A minibinder against a radical SAM core domain-containing protein

The starting design was a 64-residue minibinder that lay with its first strand along a strand of the target, a radical SAM core domain-containing protein from a Verrucomicrobiota bacterium. Every structure and outcome here came from computer prediction, and none from an experiment.

Target sequence: MRQSRARAHIENVIYKLRAGIPSLTLRTTFIVGFPGETDAEFANLLEFIRRTRFERLGIFKYSQEGGSRAAKMPGQISAKIKNARYRAAMSVQQQIAHEITREKVGTELKLLVDQPHIARSEGDAPDVDAGVVLSKAAPVGQFIWRRITGSRGYDLLA

Starting binder sequence: MPKKIIIPITAEAEELREFLRNNPGIEAVEVDPDDLDDFSLPPVMDDEYVQAVLTEDGTLFIWR

Backbone model:
Amino acid sequence: MRQSRARAHIENVIYKLRAGIPSLTLRTTFIVGFPGETDAEFANLLEFIRRTRFERLGIFKYSQEGGSRAAKMPGQISAKIKNARYRAAMSVQQQIAHEITREKVGTELKLLVDQPHIARSEGDAPDVDAGVVLSKAAPVGQFIWRRITGSRGYDLLA
Amino acid sequence: MPKKIIIPITAEAEELREFLRNNPGIEAVEVDPDDLDDFSLPPVMDDEYVQAVLTEDGTLFIWR
């Protein structure tokens, strides 16, 4: 199926944003396994994720709710396929997130202190985003600057 | 089913302003976030940062 010219245009805008805005973060949420989703559409989603390199990405499996219009649509996707698509998308994003966090090591970031040993960088959501673990306690509720010394999973160490 | 692409972004305000000066072909519109579609973004905690969404047509909708 023909790729949308809108897709190509938005990717060009993203490229320019990346080149011109060092502080840029991109985030989004995708649902996989929505009724009618084809293998080709899912493969295209994975390539979009790879090319865009979102700093933050939530992936959810479509959950059928009784009475919803989506629950009555043709092309219902089995739980097995939803799970496989979820895991594949999470795997792609996990690799991207690790690459991005490794790139932060050695840089200084402005952080908001949530707890004496826990902070976050700008743009984070507390429950779903990467955090920053502080080796030395810091005053809760204040912005501080810290050098990032390493990473562990999605978390940064400072 | 086709996917609607709306991409939330966060950036330092001055960097975004300089970007827009250097890229006048990119449309940017200041909006009240309550006027946008039902989506949820955590508020920025640092007043040097701004939030925006990039839509499928390449327009940035920006708010403070």

Binder P8 and T10 made backbone hydrogen bonds with target R27 and T25. Binder I5, I7, I9 and L54 covered a hydrophobic patch that included target I10, V13, I14, L24, L26 and F54, while binder E12, E15, L16 and F19 gathered around target K16, L17 and the I21 to S23 loop. Binder M45, D46, E48 and Y49 reached an area around target K110, E122 and F143. This design was the first baseline, the best so far against which a variant was judged. All substitutions were in the binder.

With M1W, L16R and F19Y together, predicted binding was greatly reduced. Binder M1 had rested on target F34, L16 on target I21, and F19 on target K16, L17 and I21. The variant could not be placed reliably. Adding a charge and a hydroxyl beside target I21 may have been costly, though no substitution was tested alone.

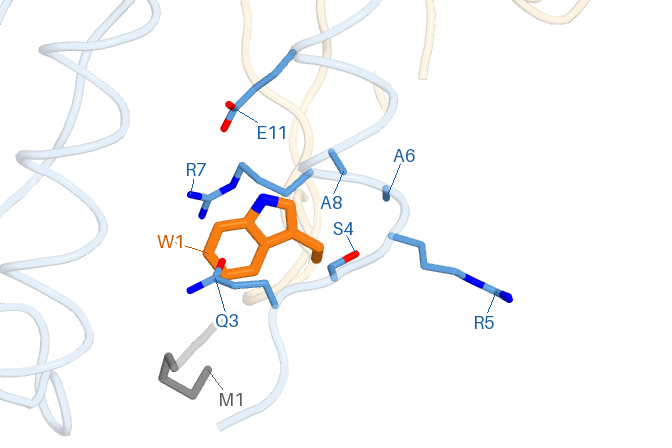
M1W overlaid on the earlier pose near target R5, A6 and R7, with the old side chain gray, the new one orange and target residues blue. The close-ups each come from a single predicted structure, whose polar contacts are dashed; the text counts only contacts that most of the models share.

The combination I7K, E15S and E56D was predicted to be very harmful, and left the binding position uncertain. Binder I7 had nestled among target I10, I14, L26 and F54, a poor setting for a charged lysine. That seemed the likeliest cause, but binder E15 had also hydrogen bonded to target S23, and E56 had grazed target A6 and I10.

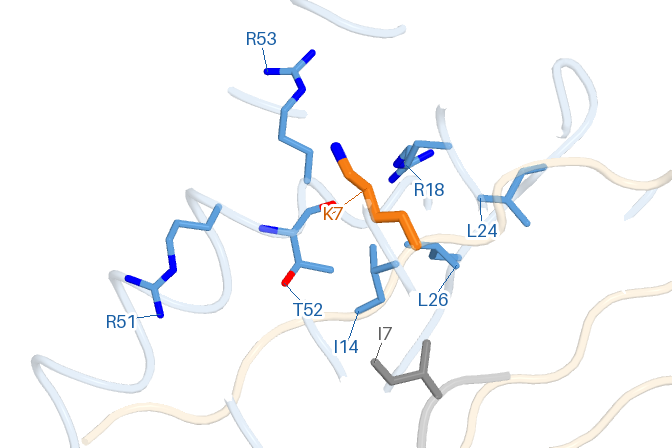
I7K overlaid on the earlier pose, with target I14, L24 and L26.

I5L improved predicted binding. The isoleucine had touched only target I10, whereas the leucine also reached target F30 and F48. Leucine branches one carbon farther from the backbone, which probably let the same amount of hydrocarbon fit against both rings. This variant became the baseline.

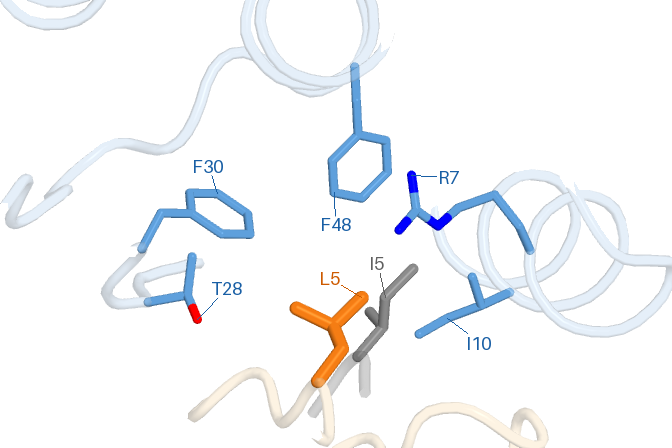
I5L with target I10, F30 and F48.

Predicted affinity decreased with E12Y, E15S and I26L. Binder E12 and E15 had both hydrogen bonded to target S23. Tyrosine at 12 found no lasting contact, and serine at 15 lay against target I21 instead. The leucine at binder position 26 touched target V13, while binder M45 lost several contacts. Letting go of target S23 plausibly contributed, and the baseline stayed.

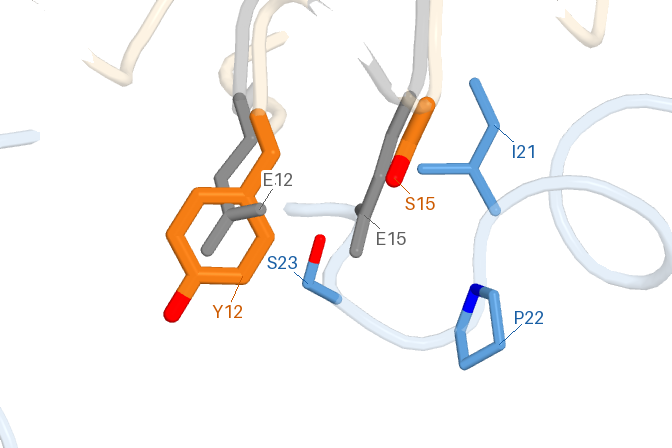
E12Y and E15S with target I21, P22 and S23.

D46E was expected to hurt. The aspartate had formed a salt bridge with target K110, lain against target E122 and F143, and hydrogen bonded to E122 through its own backbone. Glutamate kept none of this consistently. Since the charge was the same, the extra methylene was presumably too much for this site.

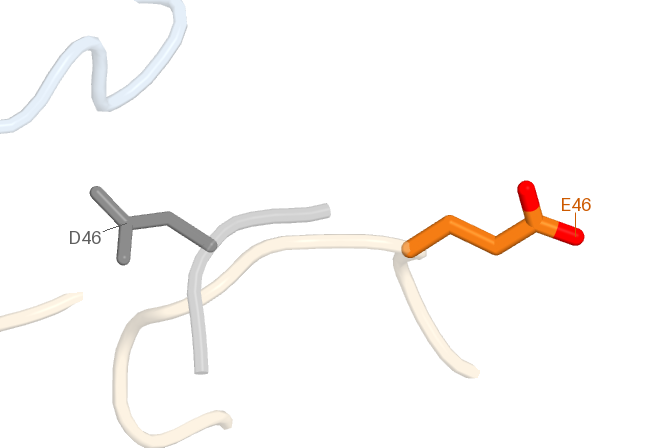
D46E, with the old binder overlaid on the new pose and no target residue near enough to draw.

M1Q, I9V and E15D left predicted binding essentially unchanged. Binder M1 had only brushed the target, so glutamine had little to lose. Valine at 9 gave up target L24 but held target L26, and aspartate at 15 lost target P22 but kept a hydrogen bond to target S23. These shorter side chains apparently preserved what mattered, but with no gain they were not carried forward.

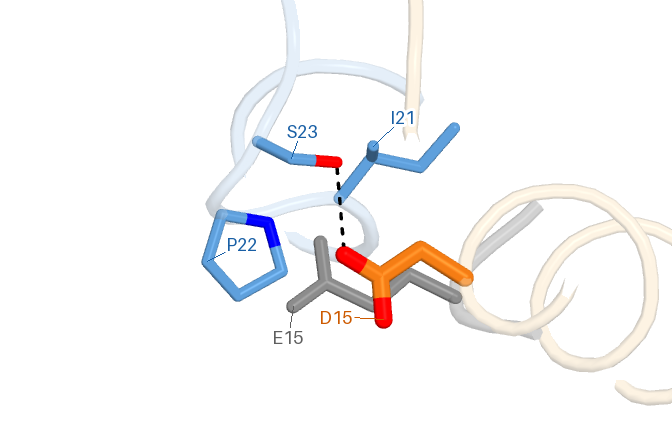
E15D with target I21, P22 and S23.

For E15N, N23L and D46N, predicted affinity fell sharply, and no dependable pose emerged. Binder N23 had scarcely met target K16. The other substitutions swapped acids for neutral amides at the contacts with target S23 and K110. Asparagine cannot form a salt bridge with lysine, which may explain part of the loss.

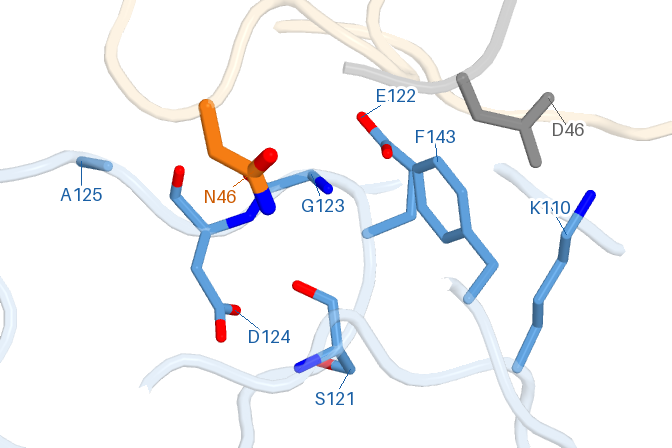
D46N overlaid on the earlier pose, with target K110, E122 and F143.

M1F, L5Q and I9S were expected to hurt badly. The binder adopted a different pose, with the new phenylalanine on target L112 and G141. Glutamine at 5 lost the leucine's contacts with target I10, F30 and F48, and serine at 9 left target L24 and L26 to skim target T29. Making two hydrophobic anchors polar probably unseated the strand.

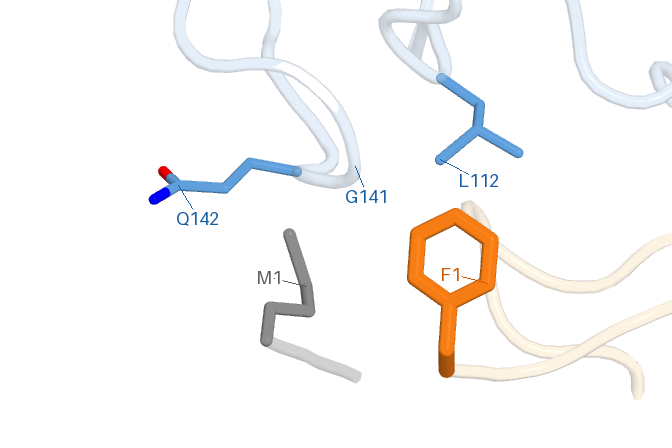
M1F with target L112 and G141, the old binder overlaid on the new pose.

I6V was predicted to be harmless, with no clear benefit. Both residues hydrogen bonded to target T28 through the binder backbone, so dropping a methyl group apparently mattered little. The baseline kept its isoleucine.

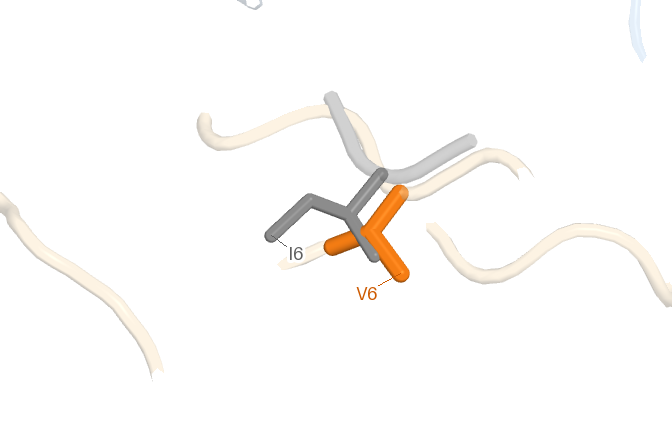
I6V, with no target residue near enough to draw.

Predicted binding was reduced by T10R, E12P and F61L. Arginine at 10 kept the backbone pairing with target T25 and gained a salt bridge to target E122, but sat near the like charge of target R27. Proline at 12 still touched target S23 but lost the backbone hydrogen bond, as might be expected of a residue with no amide hydrogen. Binder position 61 stayed out of the interface. The new salt bridge was not enough to make this set favorable.

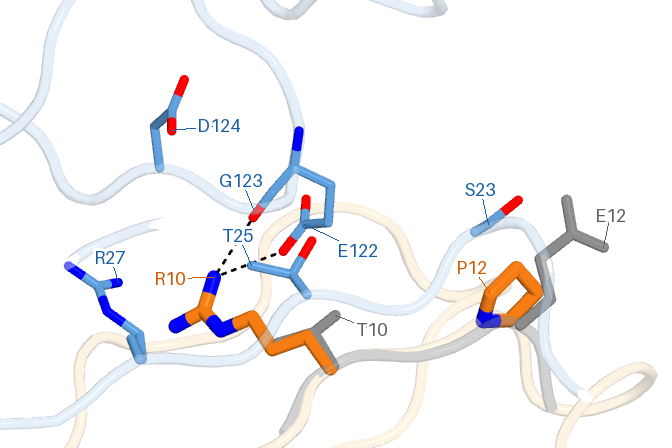
T10R and E12P with target S23, T25, R27 and E122.

The set L5Y, M45V and D46Q was predicted to be harmful. Tyrosine at 5 kept only target F30, perhaps being too bulky for the leucine's place. Valine at 45 and glutamine at 46 lost the hold on target K110, L112, R120, E122 and F143, and binder P8 no longer paired with target R27. With both regions disturbed, the cost could not be assigned to one substitution.

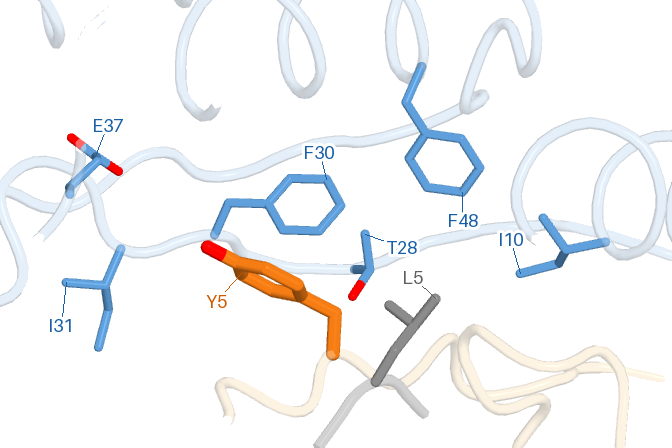
L5Y with target I10, F30 and F48.

With E12D, predicted affinity stayed about level. Aspartate no longer lay against target S23 but retained the hydrogen bond to it from the binder backbone. That bond, missing with both tyrosine and proline, seemed to matter more than side-chain length. The substitution was not adopted.

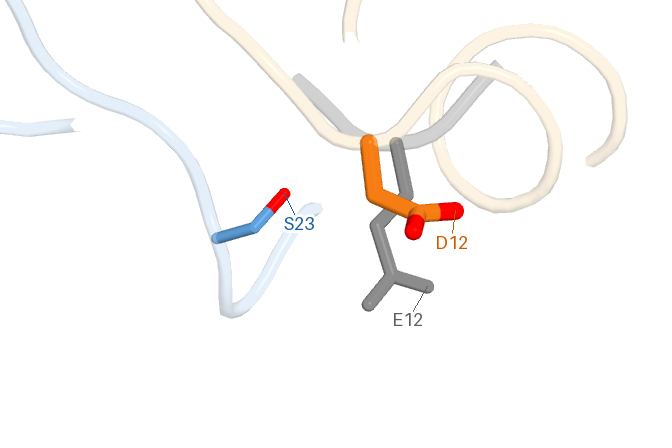
E12D with target S23.

D57Y greatly reduced predicted binding. In the baseline, the aspartate had only fleetingly met target H9, yet the variant had no trustworthy pose. So light a contact did not explain the loss, though an effect on the binder's own loop was possible.

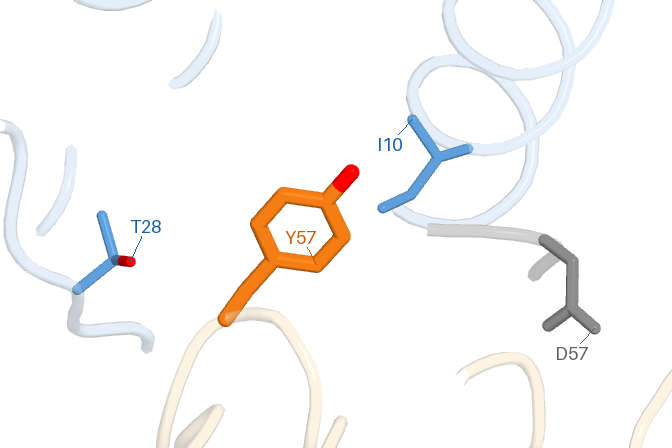
D57Y overlaid on the earlier pose, with target I10 and T28.

Under D46G, predicted affinity decreased. Glycine kept the backbone hydrogen bond to target E122, but had no side chain to pair with target K110 or rest on target F143. Binder M45 also lost its own bond to target E122, and binder E48 came close to that like charge. Together with D46E, this suggested that the site needed both the charge and the short reach of aspartate.

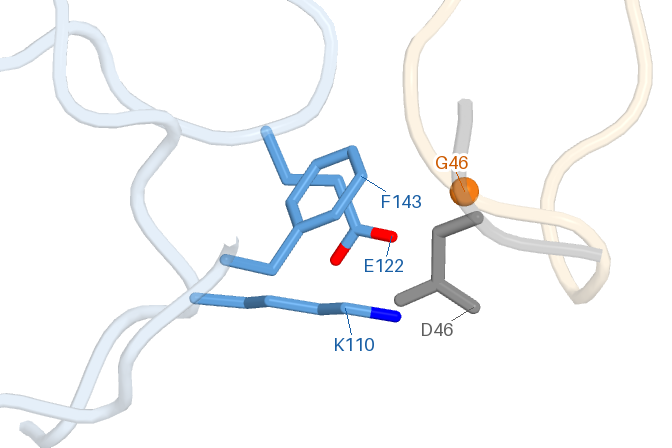
D46G with target K110, E122 and F143.

Y49L, E56Y and G58M were predicted to do considerable harm. The binder settled in another pose, where leucine at 49 lacked the tyrosine's contacts with target S23 and E122 and tyrosine at 56 held nothing steadily. Methionine at 58 did reach target V13, which glycine had only skirted. Either the lost ring at 49 or the added bulk at 56 and 58 could have displaced the binder.

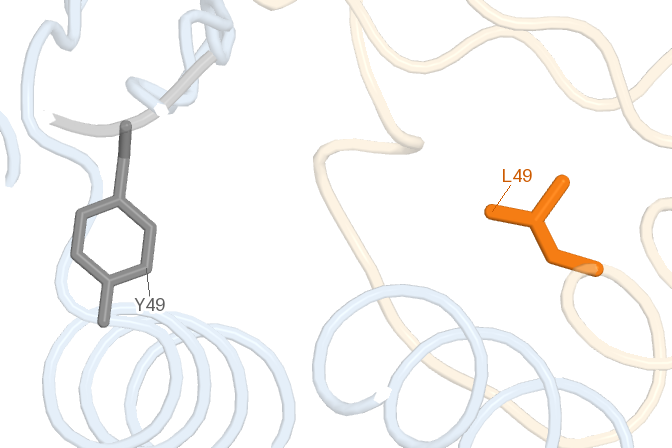
Y49L, with the old binder overlaid on the new pose and no target residue near enough to draw.

Predicted affinity dropped steeply with I9L, L16N and L60M, and the binder could not be positioned with confidence. Binder I9 had covered target L24 and L26, L16 had met target I21, and L60 had just reached target L17. Both variants with a polar residue at binder position 16 fared poorly, hinting at a need for a nonpolar one, but each carried other substitutions.

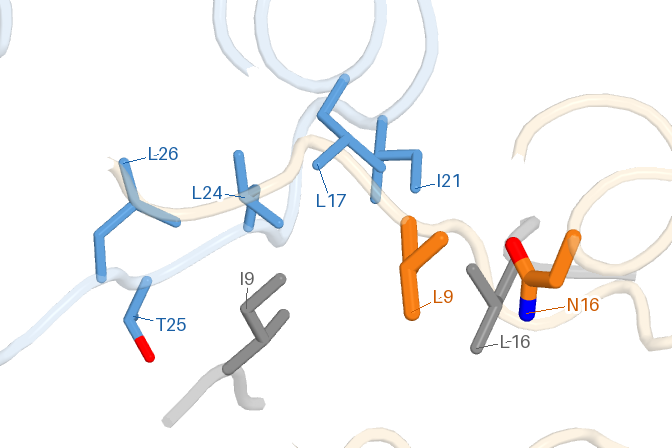
I9L and L16N overlaid on the earlier pose, with target I21, L24 and L26.

E15S, Y49R and L54E lowered predicted binding by a wide margin. Binder L54 had lain across target I10, V13 and I14, a surface offering nothing to a charge, and glutamate made no stable contact there. Arginine at 49 lost target S23 and E122, while serine at 15 no longer hydrogen bonded to S23. The pose shifted, and binder M45 and D46 lost their backbone bonds to target E122, so the damage was probably shared.

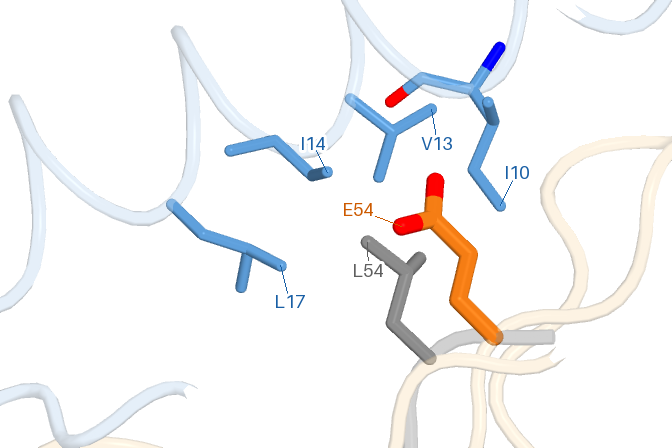
L54E with target I10, V13, I14 and L17.

E56K was expected to hurt severely. The glutamate had been only marginally in touch with target A6 and I10, but the lysine variant yielded no credible pose. The contacts gave no reason for this, and any role of the reversed charge remained a guess.

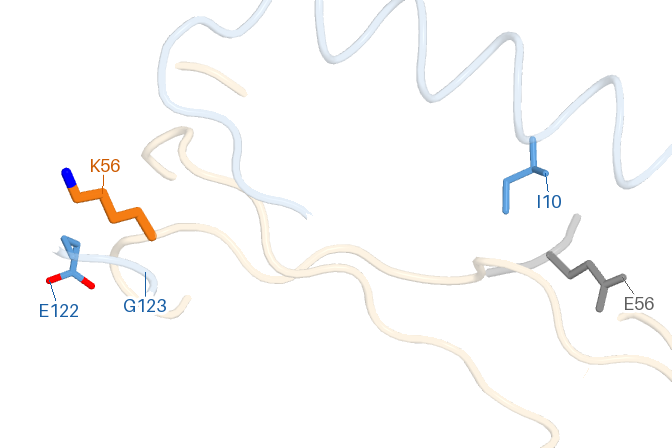
E56K overlaid on the earlier pose, with target I10, E122 and G123.

Predicted affinity increased with K4P, P8I and S40G. Binder positions 4 and 40 had no persistent target contact before or after. Isoleucine at 8 paired with the backbone of target R27 and lay against that residue, just as proline had. These contacts did not explain the gain. Isoleucine suits a strand better than proline and may have steadied it, but the two loop substitutions could also have helped. This variant became the baseline.

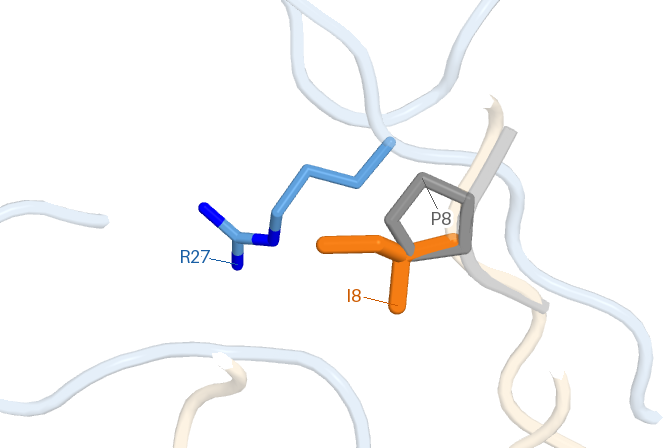
P8I with target R27.

That design was the best overall. It carried K4P, I5L, P8I and S40G, had a confidently modelled interface, and was predicted to bind better than the start.

Final binder sequence: MPKPLIIIITAEAEELREFLRNNPGIEAVEVDPDDLDDFGLPPVMDDEYVQAVLTEDGTLFIWR

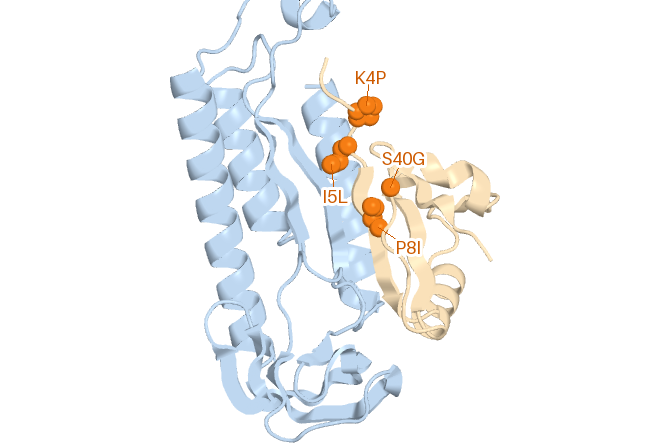
The final complex, with the target pale blue, the binder pale orange and the side chains that differ from the start as orange spheres.

For this target, the predictions favored a binder strand hydrogen bonded through its backbone to target T25, R27 and T28, with hydrophobic side chains on the neighboring patch. That meant leucine at binder position 5 for target I10, F30 and F48, isoleucine at 7, isoleucine or valine at 9, and leucine at 54. Isoleucine at 8 was favored in company with proline at 4 and glycine at 40. Around target I21 and S23, the preferred binder residues were acids at 12 and 15, with nonpolar ones at 16 and 19. Near target K110, L112 and E122, they were aspartate at 46, supported by methionine at 45, glutamate at 48 and tyrosine at 49.

The predictions disfavored polar or charged residues on the hydrophobic patch and the loss of hydrogen bonds to target S23, although that evidence came from combined substitutions. Single substitutions argued more directly against lengthening or removing the side chain of binder D46, and against lysine at 56 or tyrosine at 57, even though those two positions hardly met the target.